# Fitting a minibinder to a bacterial Hsp70

The binder covers a surface of bacterial Hsp70 built mostly from β-strands and their connecting loops. Nonpolar side chains and exposed backbone make up much of it, with acidic residues to one side and a lysine nearby.

Target sequence: MNEIIIGIDLGTTNSEVAVVQDAHPVLIKNQDSVILPSYVGVDENGGLLVGEAARNQYAVYPERTVKSIKRLMGSGEQVEMAGKKYSPQEISAIILKSLKEIAEKQLKQKVAKAVITVPAYFSDVQRQATREAGEIAGLEVVKMINEPLLPLWPTKGMPMWARPLWSMTLAAAPLMSL

Starting binder, 74 residues in four helices: RSVNDILSSFFERNPERREFLRKAVKEDYDAYAFAVYLARQALRYKDAGFSEEEIEALLGLIFDRFIEAYRASR

A model of the two together, with the target as the first chain:
């Protein structure tokens, strides 16, 4: 049986999920978007909100909503959502489970394995909290990959004078242990 | 065009790179992780306002660096 592995970027503001299909990577859509806002909330009926619906609720009912949980990973702090306390890994697991289910819906099969991108500066404690969030979400994190600390290109096109900036981009690729 | 269309077009225009990735991802989680990284970089470049031509050029340079590192590790 071929095992599906999804790739997840659990971002501070937005999260994404991708797979390799037909020998190239594809970002998985949720409706019309390839991103899922990194927001979790509880609606007025006690139902769980993840993503854009939670972000929309945050503007009106911030006490029922959590944003930017990545900033608290590994901190030992808890967050309150609708009068209940959660660890950062529990909130992150809700986001990861949503991305897993979005991927399963498009792939029409169960997914149990992921590679997750983390900041290169994440400590061992923060990396362990991320792996724990994966486990709570039902994902085995088979590899954690460092985000490159690359600046965005300030110019359009790729002229010869931009090669020093390109060298910074290429230097980040080896940080993926390849 | 969407990020996924750009990614698809990049690999269609580069069948040797596509074949390299096909083999590598079956054998190595690091190659799978690189594939995901490439898609994320394409998304970030598009969100930053780079043209499709700029994105495809950047993806090509990133991919060729990956090939070089992957071969050196074997």
């Amino acid at each position: 049986m071929n095992e599906i592995i999804i790739g997840i970027d659990l971002g501070t503001t937005n999260s994404e999920v991708a797979v390799v299909q037909d020998a190239h990577p594809v970002l998985i859509k949720n409706q019309d978007s390839v991103i899922l806002p990194s927001y979790v909330g509880v609606d007025e009926n006690g139902g769980l909100l993840v993503g854009e619906a939670a972000r929309n609720q945050y503007a009106v009912y911030p006490e029922r909503t959590v944003k930017s949980i990545k900033r608290l990973m590994g901190s030992g702090e808890q967050v309150e959502m609708a009068g209940k306390k959660y660890s950062p890994q529990e909130i992150s697991a809700i986001i990861l489970k949503s991305l897993k289910e979005i991927a399963e819906k498009q792939l029409k099969q169960k997914v149990a394995k992921a590679v997750i991108t983390v900041p290169a500066y994440f400590s061992d404690v923060q990396r362990q909290a991320t792996r724990e969030a994966g486990e709570i979400a039902g994902l085995e994190v088979v590899k954690m990959i460092n985000e490159p600390l690359l600046p965005l290109w300030p110019t359009k096109g790729m002229p010869m004078w931009a090669r020093p900036l390109w060298s910074m981009t290429l230097a980040a690729a080896p940080l993926m242990s390849l | 065009r969407s990020v996924n269309d750009i990614l698809s077009s990049f690999f269609e225009r580069n069948p040797e790179r596509r074949e390299f990735l096909r083999k590598a991802v079956k054998e190595d989680y690091d190659a799978y992780a690189f594939a995901v990284y490439l898609a994320r970089q394409a998304l970030r470049y598009k969100d930053a306002g780079f043209s499709e031509e700029e994105i495809e050029a950047l993806l090509g340079l990133i991919f060729d660096r990956f090939i070089e590192a992957y071969r050196a590790s074997r």

Every structure and binding effect here comes from computation, not measurement. Mutations are always in the binder, and each design is compared with the parent, the best design so far.

## Design 1

Q: Arg18 hydrogen-bonds to the backbone of target Asp22 and rests against Ala23. Is Arg18→Gln a predicted gain or loss?

A: Seemingly neither, so the parent stays. Glutamine keeps both contacts, suggesting that a neutral hydrogen-bond donor is enough here.

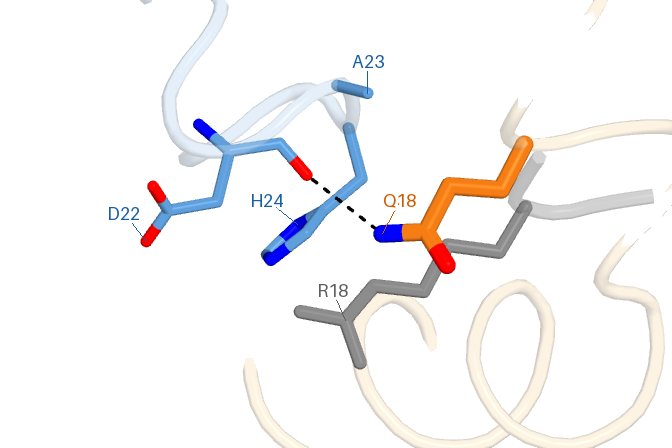
Arg18→Gln beside target Asp22, Ala23 and His24, with the old side chain gray, the new one orange and target residues blue. Throughout, dashed lines are the polar contacts of just the one model drawn; a bond that most other predictions lack is treated as absent in the text.

## Design 2

Q: Asn4 bonds to the backbone of target Leu27, Asp30 pairs with Lys143, Tyr32 bonds to Ile5 and Val20, and Leu43 meets Glu16, Leu27 and Val34. Do Asn4→Val, Asp30→Leu, Tyr32→Asn and Leu43→Phe sacrifice predicted binding strength?

A: Yes, a great deal. The binder can no longer be placed reliably. Disturbing several anchors at once may be too much, but none can be blamed alone.

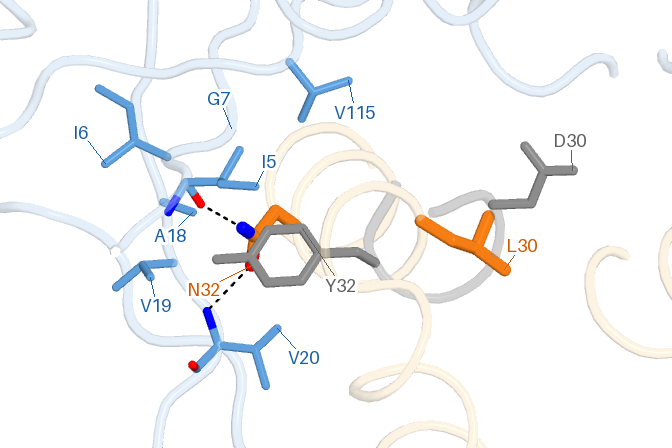
Tyr32→Asn and Asp30→Leu, with target Ile5, Val20 and Val115.

## Design 3

Q: Phe11 lies against target His24 and Pro25, Leu61 meets Met158, and Phe50 and Ala69 have no lasting partner. Keep or cut Phe11→Ser, Phe50→Trp, Leu61→Phe and Ala69→Gly?

A: Cut; predicted binding worsens. Ser11 hydrogen-bonds to target His24 and Trp50 reaches Met158, but the binder moves and Arg18 loses its contacts. Removing the ring from the target's proline may contribute, as may a helix-loosening glycine.

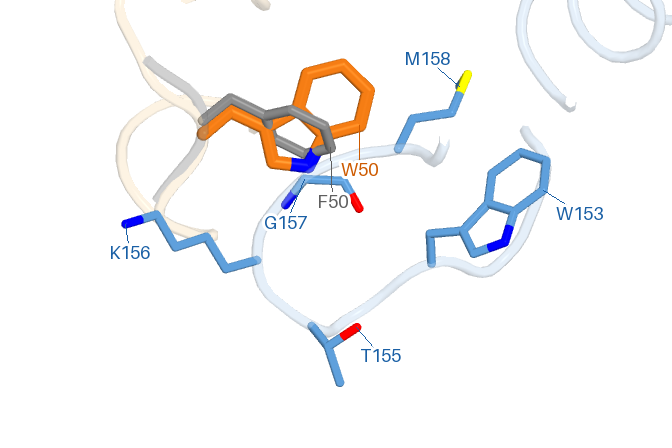
Phe50→Trp near target Trp153 and Met158.

## Design 4

Q: Tyr29 covers target Ile5 and Val142, Tyr45 grazes Thr169, and Leu58 has no regular partner. Would Tyr29→Phe, Tyr45→Ser and Leu58→Val improve on the parent?

A: No, the prediction is a lateral change. Phe29 keeps the nonpolar contacts and adds target Lys143, so the hydroxyl looks dispensable. Val58 finds target Trp166, while Arg40 loses its salt bridge to Glu147.

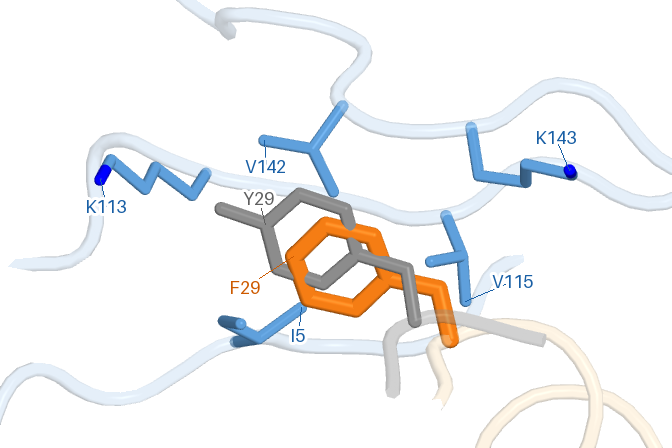
Tyr29→Phe among target Ile5, Val142 and Lys143.

## Design 5

Q: The parent's Tyr45, on helix 3, only brushes target Thr169. Is Tyr45→Trp a gain or a loss for modelled binding?

A: Seemingly a gain, and this becomes the parent. Tryptophan lightly touches target Thr169 and Ala172, too little to explain the result. The binder also resettles, bringing Ala33 against target Val115, so the benefit may be indirect.

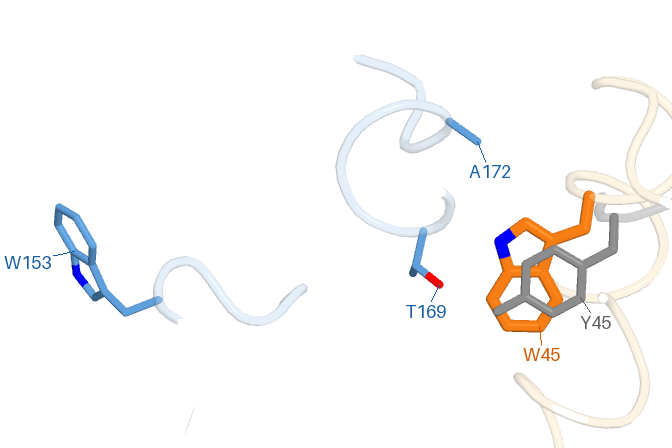
Tyr45→Trp near target Thr169 and Ala172.

## Design 6

Q: Arg65, on helix 4, makes no persistent contact with the target. Does Arg65→Ala sacrifice strength?

A: No, predicted strength is preserved, and the parent stays. Alanine just skims target Pro154, and Leu58 meets Trp166. The long charged side chain apparently contributes little.

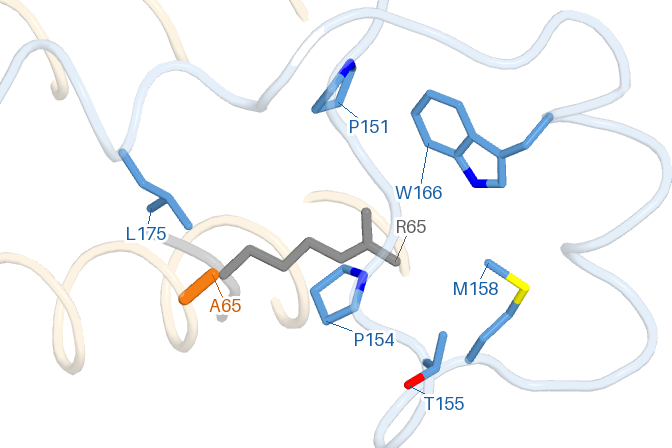
Arg65→Ala near target Pro154 and Trp166.

## Design 7

Q: Lys26 has no lasting partner, Ala33 sits against target Val115 and Ile145, and Arg40 forms salt bridges with Asp9 and Glu147. What is the call on Lys26→Ala, Ala33→Gly and Arg40→Val?

A: Keep; predicted binding improves, and all three carry forward. Val40 nestles against target Asp9 and Glu16, while the binder's Arg44 takes over the bridge to Asp9. Gly33 makes only faint contact. Smaller side chains may let helix 3 seat better, though their separate effects are unknown.

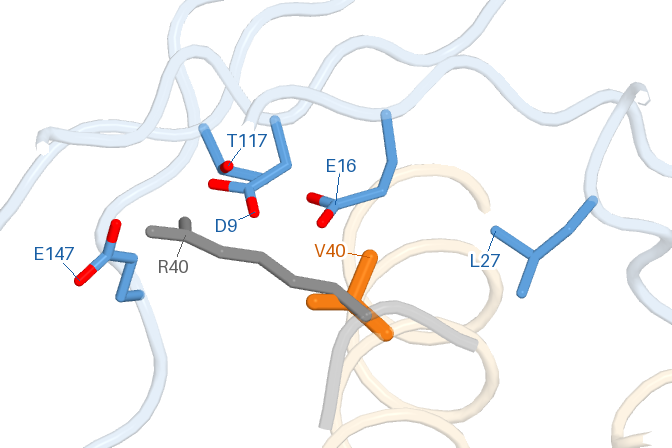
Arg40→Val among target Asp9, Glu16 and Glu147.

## Design 8

Q: Ala57, on helix 4, rests against target Trp161. Would swapping the parent for Ala57→Glu improve predicted binding?

A: No, it is a lateral move and is not adopted. Glutamate leaves the tryptophan, and the binder's Phe50 and Leu58 lose target Met168 and Leu165. These outlying contacts seem to matter little.

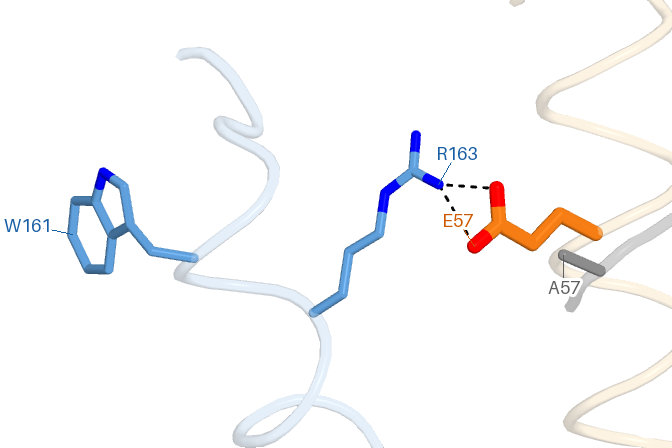
Ala57→Glu near target Trp161 and Arg163.

## Design 9

Q: Ser8 brushes target His24, Asp28 has no regular partner, Tyr37 leans on Pro148, and Ala57 meets Trp161. Are Ser8→Ala, Asp28→Ser, Tyr37→Arg and Ala57→Glu together a gain or a loss?

A: A predicted gain, giving a new parent with all four. Arg37 bridges to target Asp9 and lies along Thr117 and Glu147, bringing positive charge to an acidic patch. That is a plausible cause, though not an isolated one. Ala57→Glu alone was neutral, and Ala8 and Ser28 add no contacts.

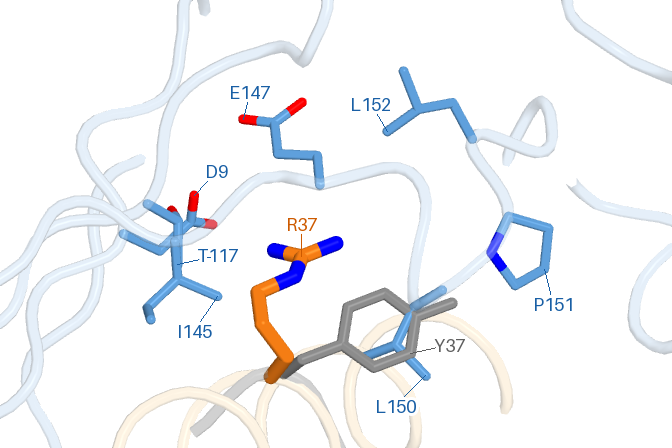
Tyr37→Arg beside target Asp9, Thr117 and Glu147.

## Design 10

Q: Leu21 grazes target Ala23, His24 and Pro25, while Phe50, Leu61 and Ile62 now lack lasting partners. Do Leu21→Ile, Phe50→Leu, Leu61→Ile and Ile62→Arg sacrifice strength?

A: Yes, predicted strength falls. Arg62 reaches target Pro148 and bonds to the backbone of Leu178, while Ile21 grazes only Ala23. The contacts offer no clear explanation; the binder's own packing may suffer.

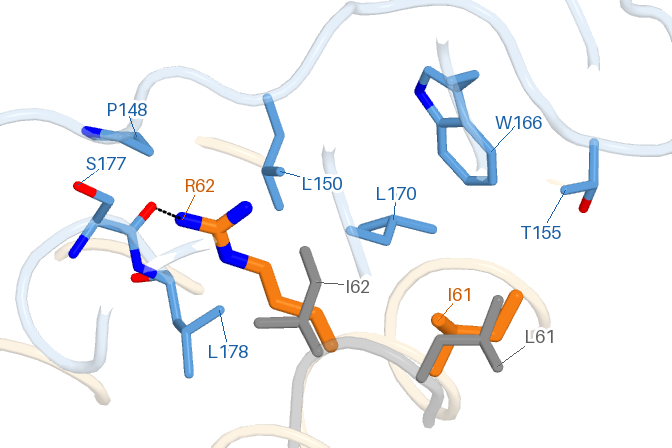
Ile62→Arg and Leu61→Ile, with target Pro148 and Leu178.

## Design 11

Q: Asp30 pairs with target Lys143, while Trp45, Phe50 and Ile62 make no sustained contact in this parent. Keep, cut or indifferent for Asp30→Glu, Trp45→Tyr, Phe50→Leu and Ile62→Leu?

A: Indifferent; predicted binding is flat and the parent stays. Glu30 preserves the salt bridge and adds target Ile145, so either acid seems to serve. Tyr45 and Leu62 meet target Trp166 without net benefit.

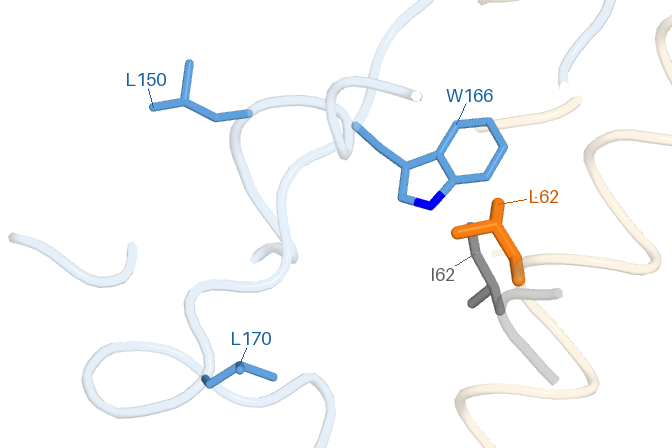
Ile62→Leu near target Leu150, Trp166 and Leu170.

## Design 12

Q: Asn4 holds target Val26 and Leu27, Arg37 bridges to Asp9, and Glu54 and Arg65 have no regular partners. Would Asn4→His, Arg37→His, Glu54→Arg and Arg65→Gln improve on the parent?

A: No, the model shows a large setback. His4 keeps its contacts, but neighboring Val3 loses target Leu27, and His37 gives up the salt bridge. Both losses may contribute, and new contacts from Arg54 to target Trp161 and Gln65 to Pro151 do not compensate.

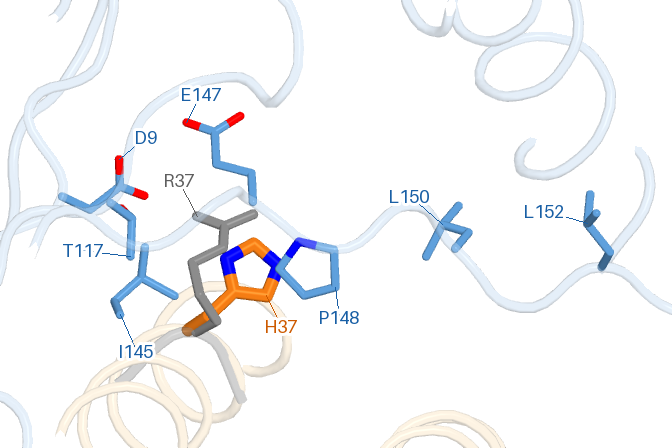
Arg37→His near target Asp9, Glu147 and Pro148.

## Design 13

Q: Tyr32 bonds to the backbone of target Ile5 and Val20 and touches Val19 and Val115. Arg37 pairs with Asp9, and Leu58 has no lasting partner. Are Tyr32→Val, Arg37→Phe and Leu58→Arg a gain or a loss?

A: Seemingly a wash in the prediction, so the parent stays. Val32 keeps only target Val115, while Phe37 lies against Pro148 and Leu150. Nonpolar packing may offset the lost polar bonds, and the Arg37 salt bridge is evidently not indispensable.

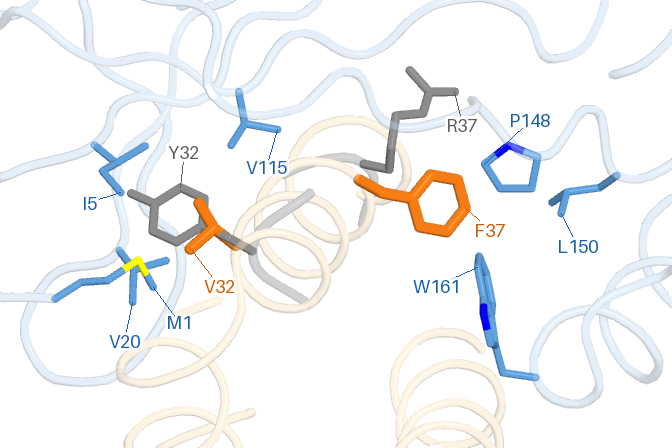
Arg37→Phe and Tyr32→Val, with target Val115, Pro148 and Leu150.

## Design 14

Q: Take Tyr32 alone, with its hydrogen bonds to target Ile5 and Val20. Does Tyr32→Ile sacrifice strength?

A: No, computed strength holds, and the parent stays. Isoleucine cannot make those bonds but still meets target Ile5 and Val115. Nonpolar contact appears sufficient here.

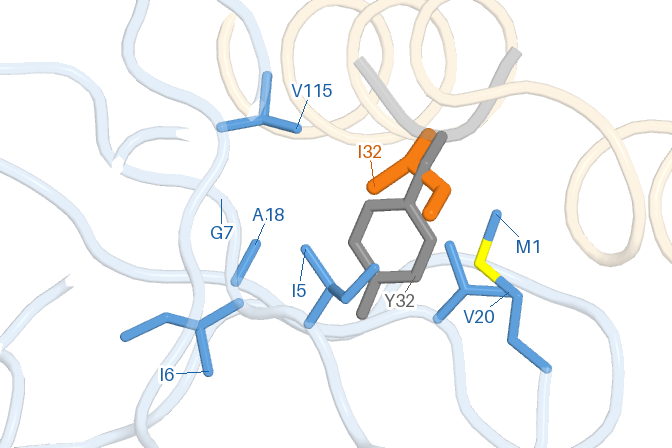
Tyr32→Ile among target Ile5, Val20 and Val115.

## Design 15

Q: Val25 brushes target Val20, Tyr29 covers Ile5, Val142 and Lys143, Ala35 meets Pro25, and Leu61 has no regular partner. What is the call on Val25→Phe, Tyr29→Glu, Ala35→Leu and Leu61→Gln?

A: Cut; predicted binding worsens sharply. Glu29 retains only target Lys143, abandoning the nonpolar pair that both tyrosine and phenylalanine cover. Leu35 adds target Val20, but Arg18 and Arg22 slip off Ala23. Losing the ring and crowding helix 2 are both plausible causes.

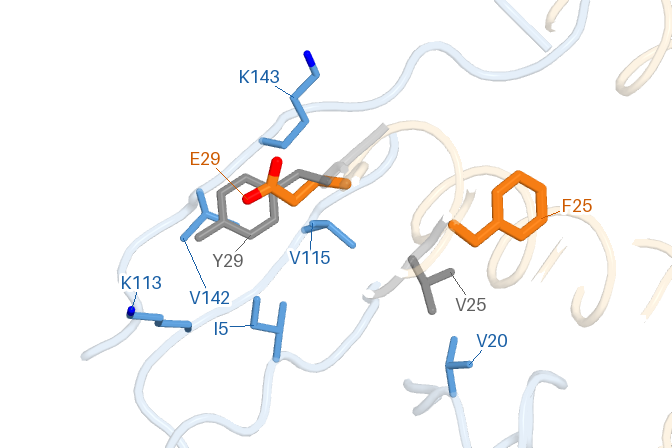
Tyr29→Glu and Val25→Phe, with target Ile5, Val20, Val142 and Lys143.

## Design 16

Q: Arg18 holds target Asp22 and Ala23, Gly33 skims Val115 and Ile145, and Gln41 and Trp45 lack lasting partners. Would Arg18→Gln, Gly33→Ile, Gln41→Phe and Trp45→Tyr make a better parent?

A: No, a large setback is predicted. Gln18 again keeps its contacts, and Gln18 and Tyr45 have each appeared in neutral designs. Suspicion falls on Ile33, now against target Val115, Lys143 and Ile145, and Phe41, against Pro148 and Leu152. Their bulk may displace helix 3.

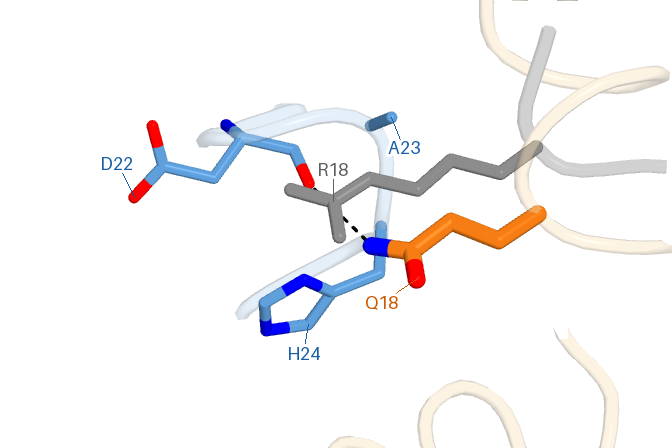
Arg18→Gln beside target Asp22, Ala23 and His24.

## Design 17

Q: Arg37 bridges to target Asp9, Val40 touches Asp9 and Glu16, and Phe34 and Trp45 make no sustained contact. Are Phe34→Ile, Arg37→Tyr, Val40→Arg and Trp45→Leu a gain or a loss?

A: A large predicted loss. Arg40 regains its bridges to target Asp9 and Glu147, and Tyr37 returns to Pro148, but Tyr32 loses its backbone bonds. Restoring the starting pair may seat the helix less well, though Ile34 and Leu45 could share the blame.

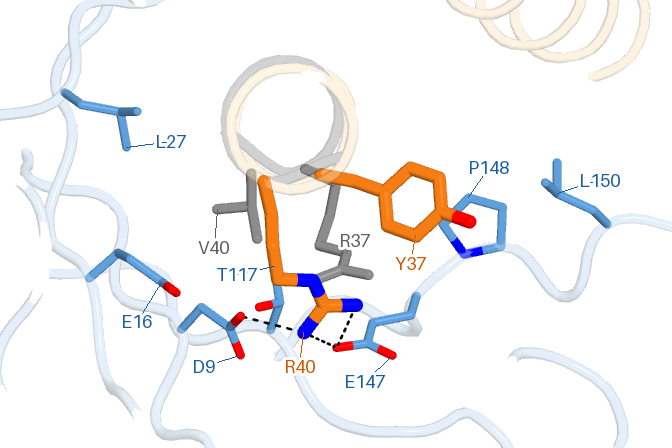
Arg37→Tyr and Val40→Arg, with target Asp9, Glu147 and Pro148.

## Design 18

Q: Leu7 grazes target Pro25, Phe11 covers His24 and Pro25, and Trp45 has no regular partner. Do Leu7→Lys, Phe11→Leu and Trp45→Phe sacrifice strength?

A: Yes, predicted strength drops steeply. Lys7 bonds to the backbone of target Pro25, but Leu11 keeps only His24, and the binder's Val3 and Arg18 lose their contacts. As in design 3, replacing Phe11 accompanies the release of Arg18, hinting that the ring helps position helices 1 and 2.

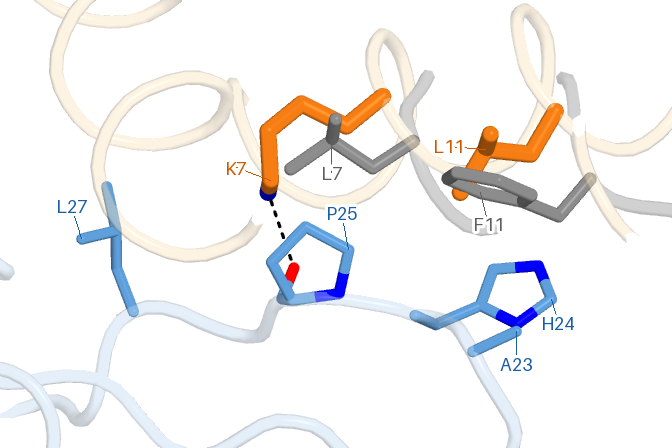
Phe11→Leu and Leu7→Lys beside target His24 and Pro25.

## What this target asks of a binder

Design 9 is the best overall, with a confidently modelled interface and much better predicted binding than the start. It carries Ser8→Ala, Lys26→Ala, Asp28→Ser, Ala33→Gly, Tyr37→Arg, Arg40→Val, Tyr45→Trp and Ala57→Glu.

Final binder: RSVNDILASFFERNPERREFLRKAVAESYDAYGFAVRLAVQALRWKDAGFSEEEIEELLGLIFDRFIEAYRASR

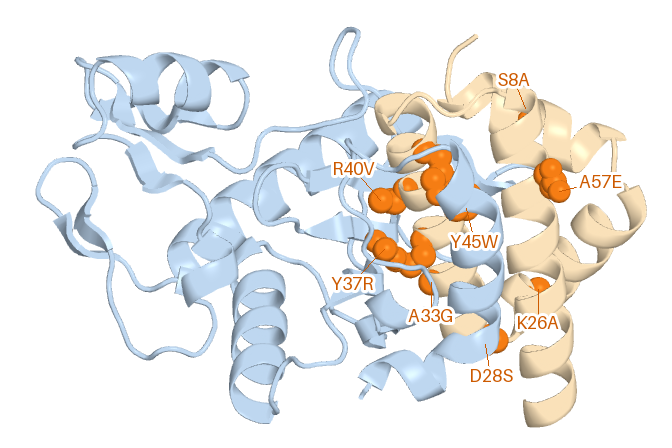
The final complex, with the target pale blue, the binder pale orange and side chains that differ from the start as orange spheres.

Helix 3 carries most of the interface. The predictions favor an aromatic ring at binder position 29 over target Ile5 and Val142, an acid at 30 beside Lys143, and tyrosine or a branched nonpolar residue at 32. Positions 33 and 35 seem best kept small, while Val36, Ala39 and Leu43 supply nonpolar contact with the target's strands. Facing target Asp9 and Glu16, the favored arrangement is a compact Val40 between Arg37 and Arg44, although phenylalanine at 37 can be tolerated. Tryptophan at 45 helps in one setting, for unclear reasons.

Along the target's Asp22 to Leu27 stretch, the predictions favor keeping the binder's Val3, the Phe11 ring and hydrogen-bond donors at 4 and 18. They discourage adding bulk at 33 or 35, putting charge at 29 and stripping several anchors together, though each warning rests on combined mutations. New contacts from helix 4 bring no evident predicted benefit.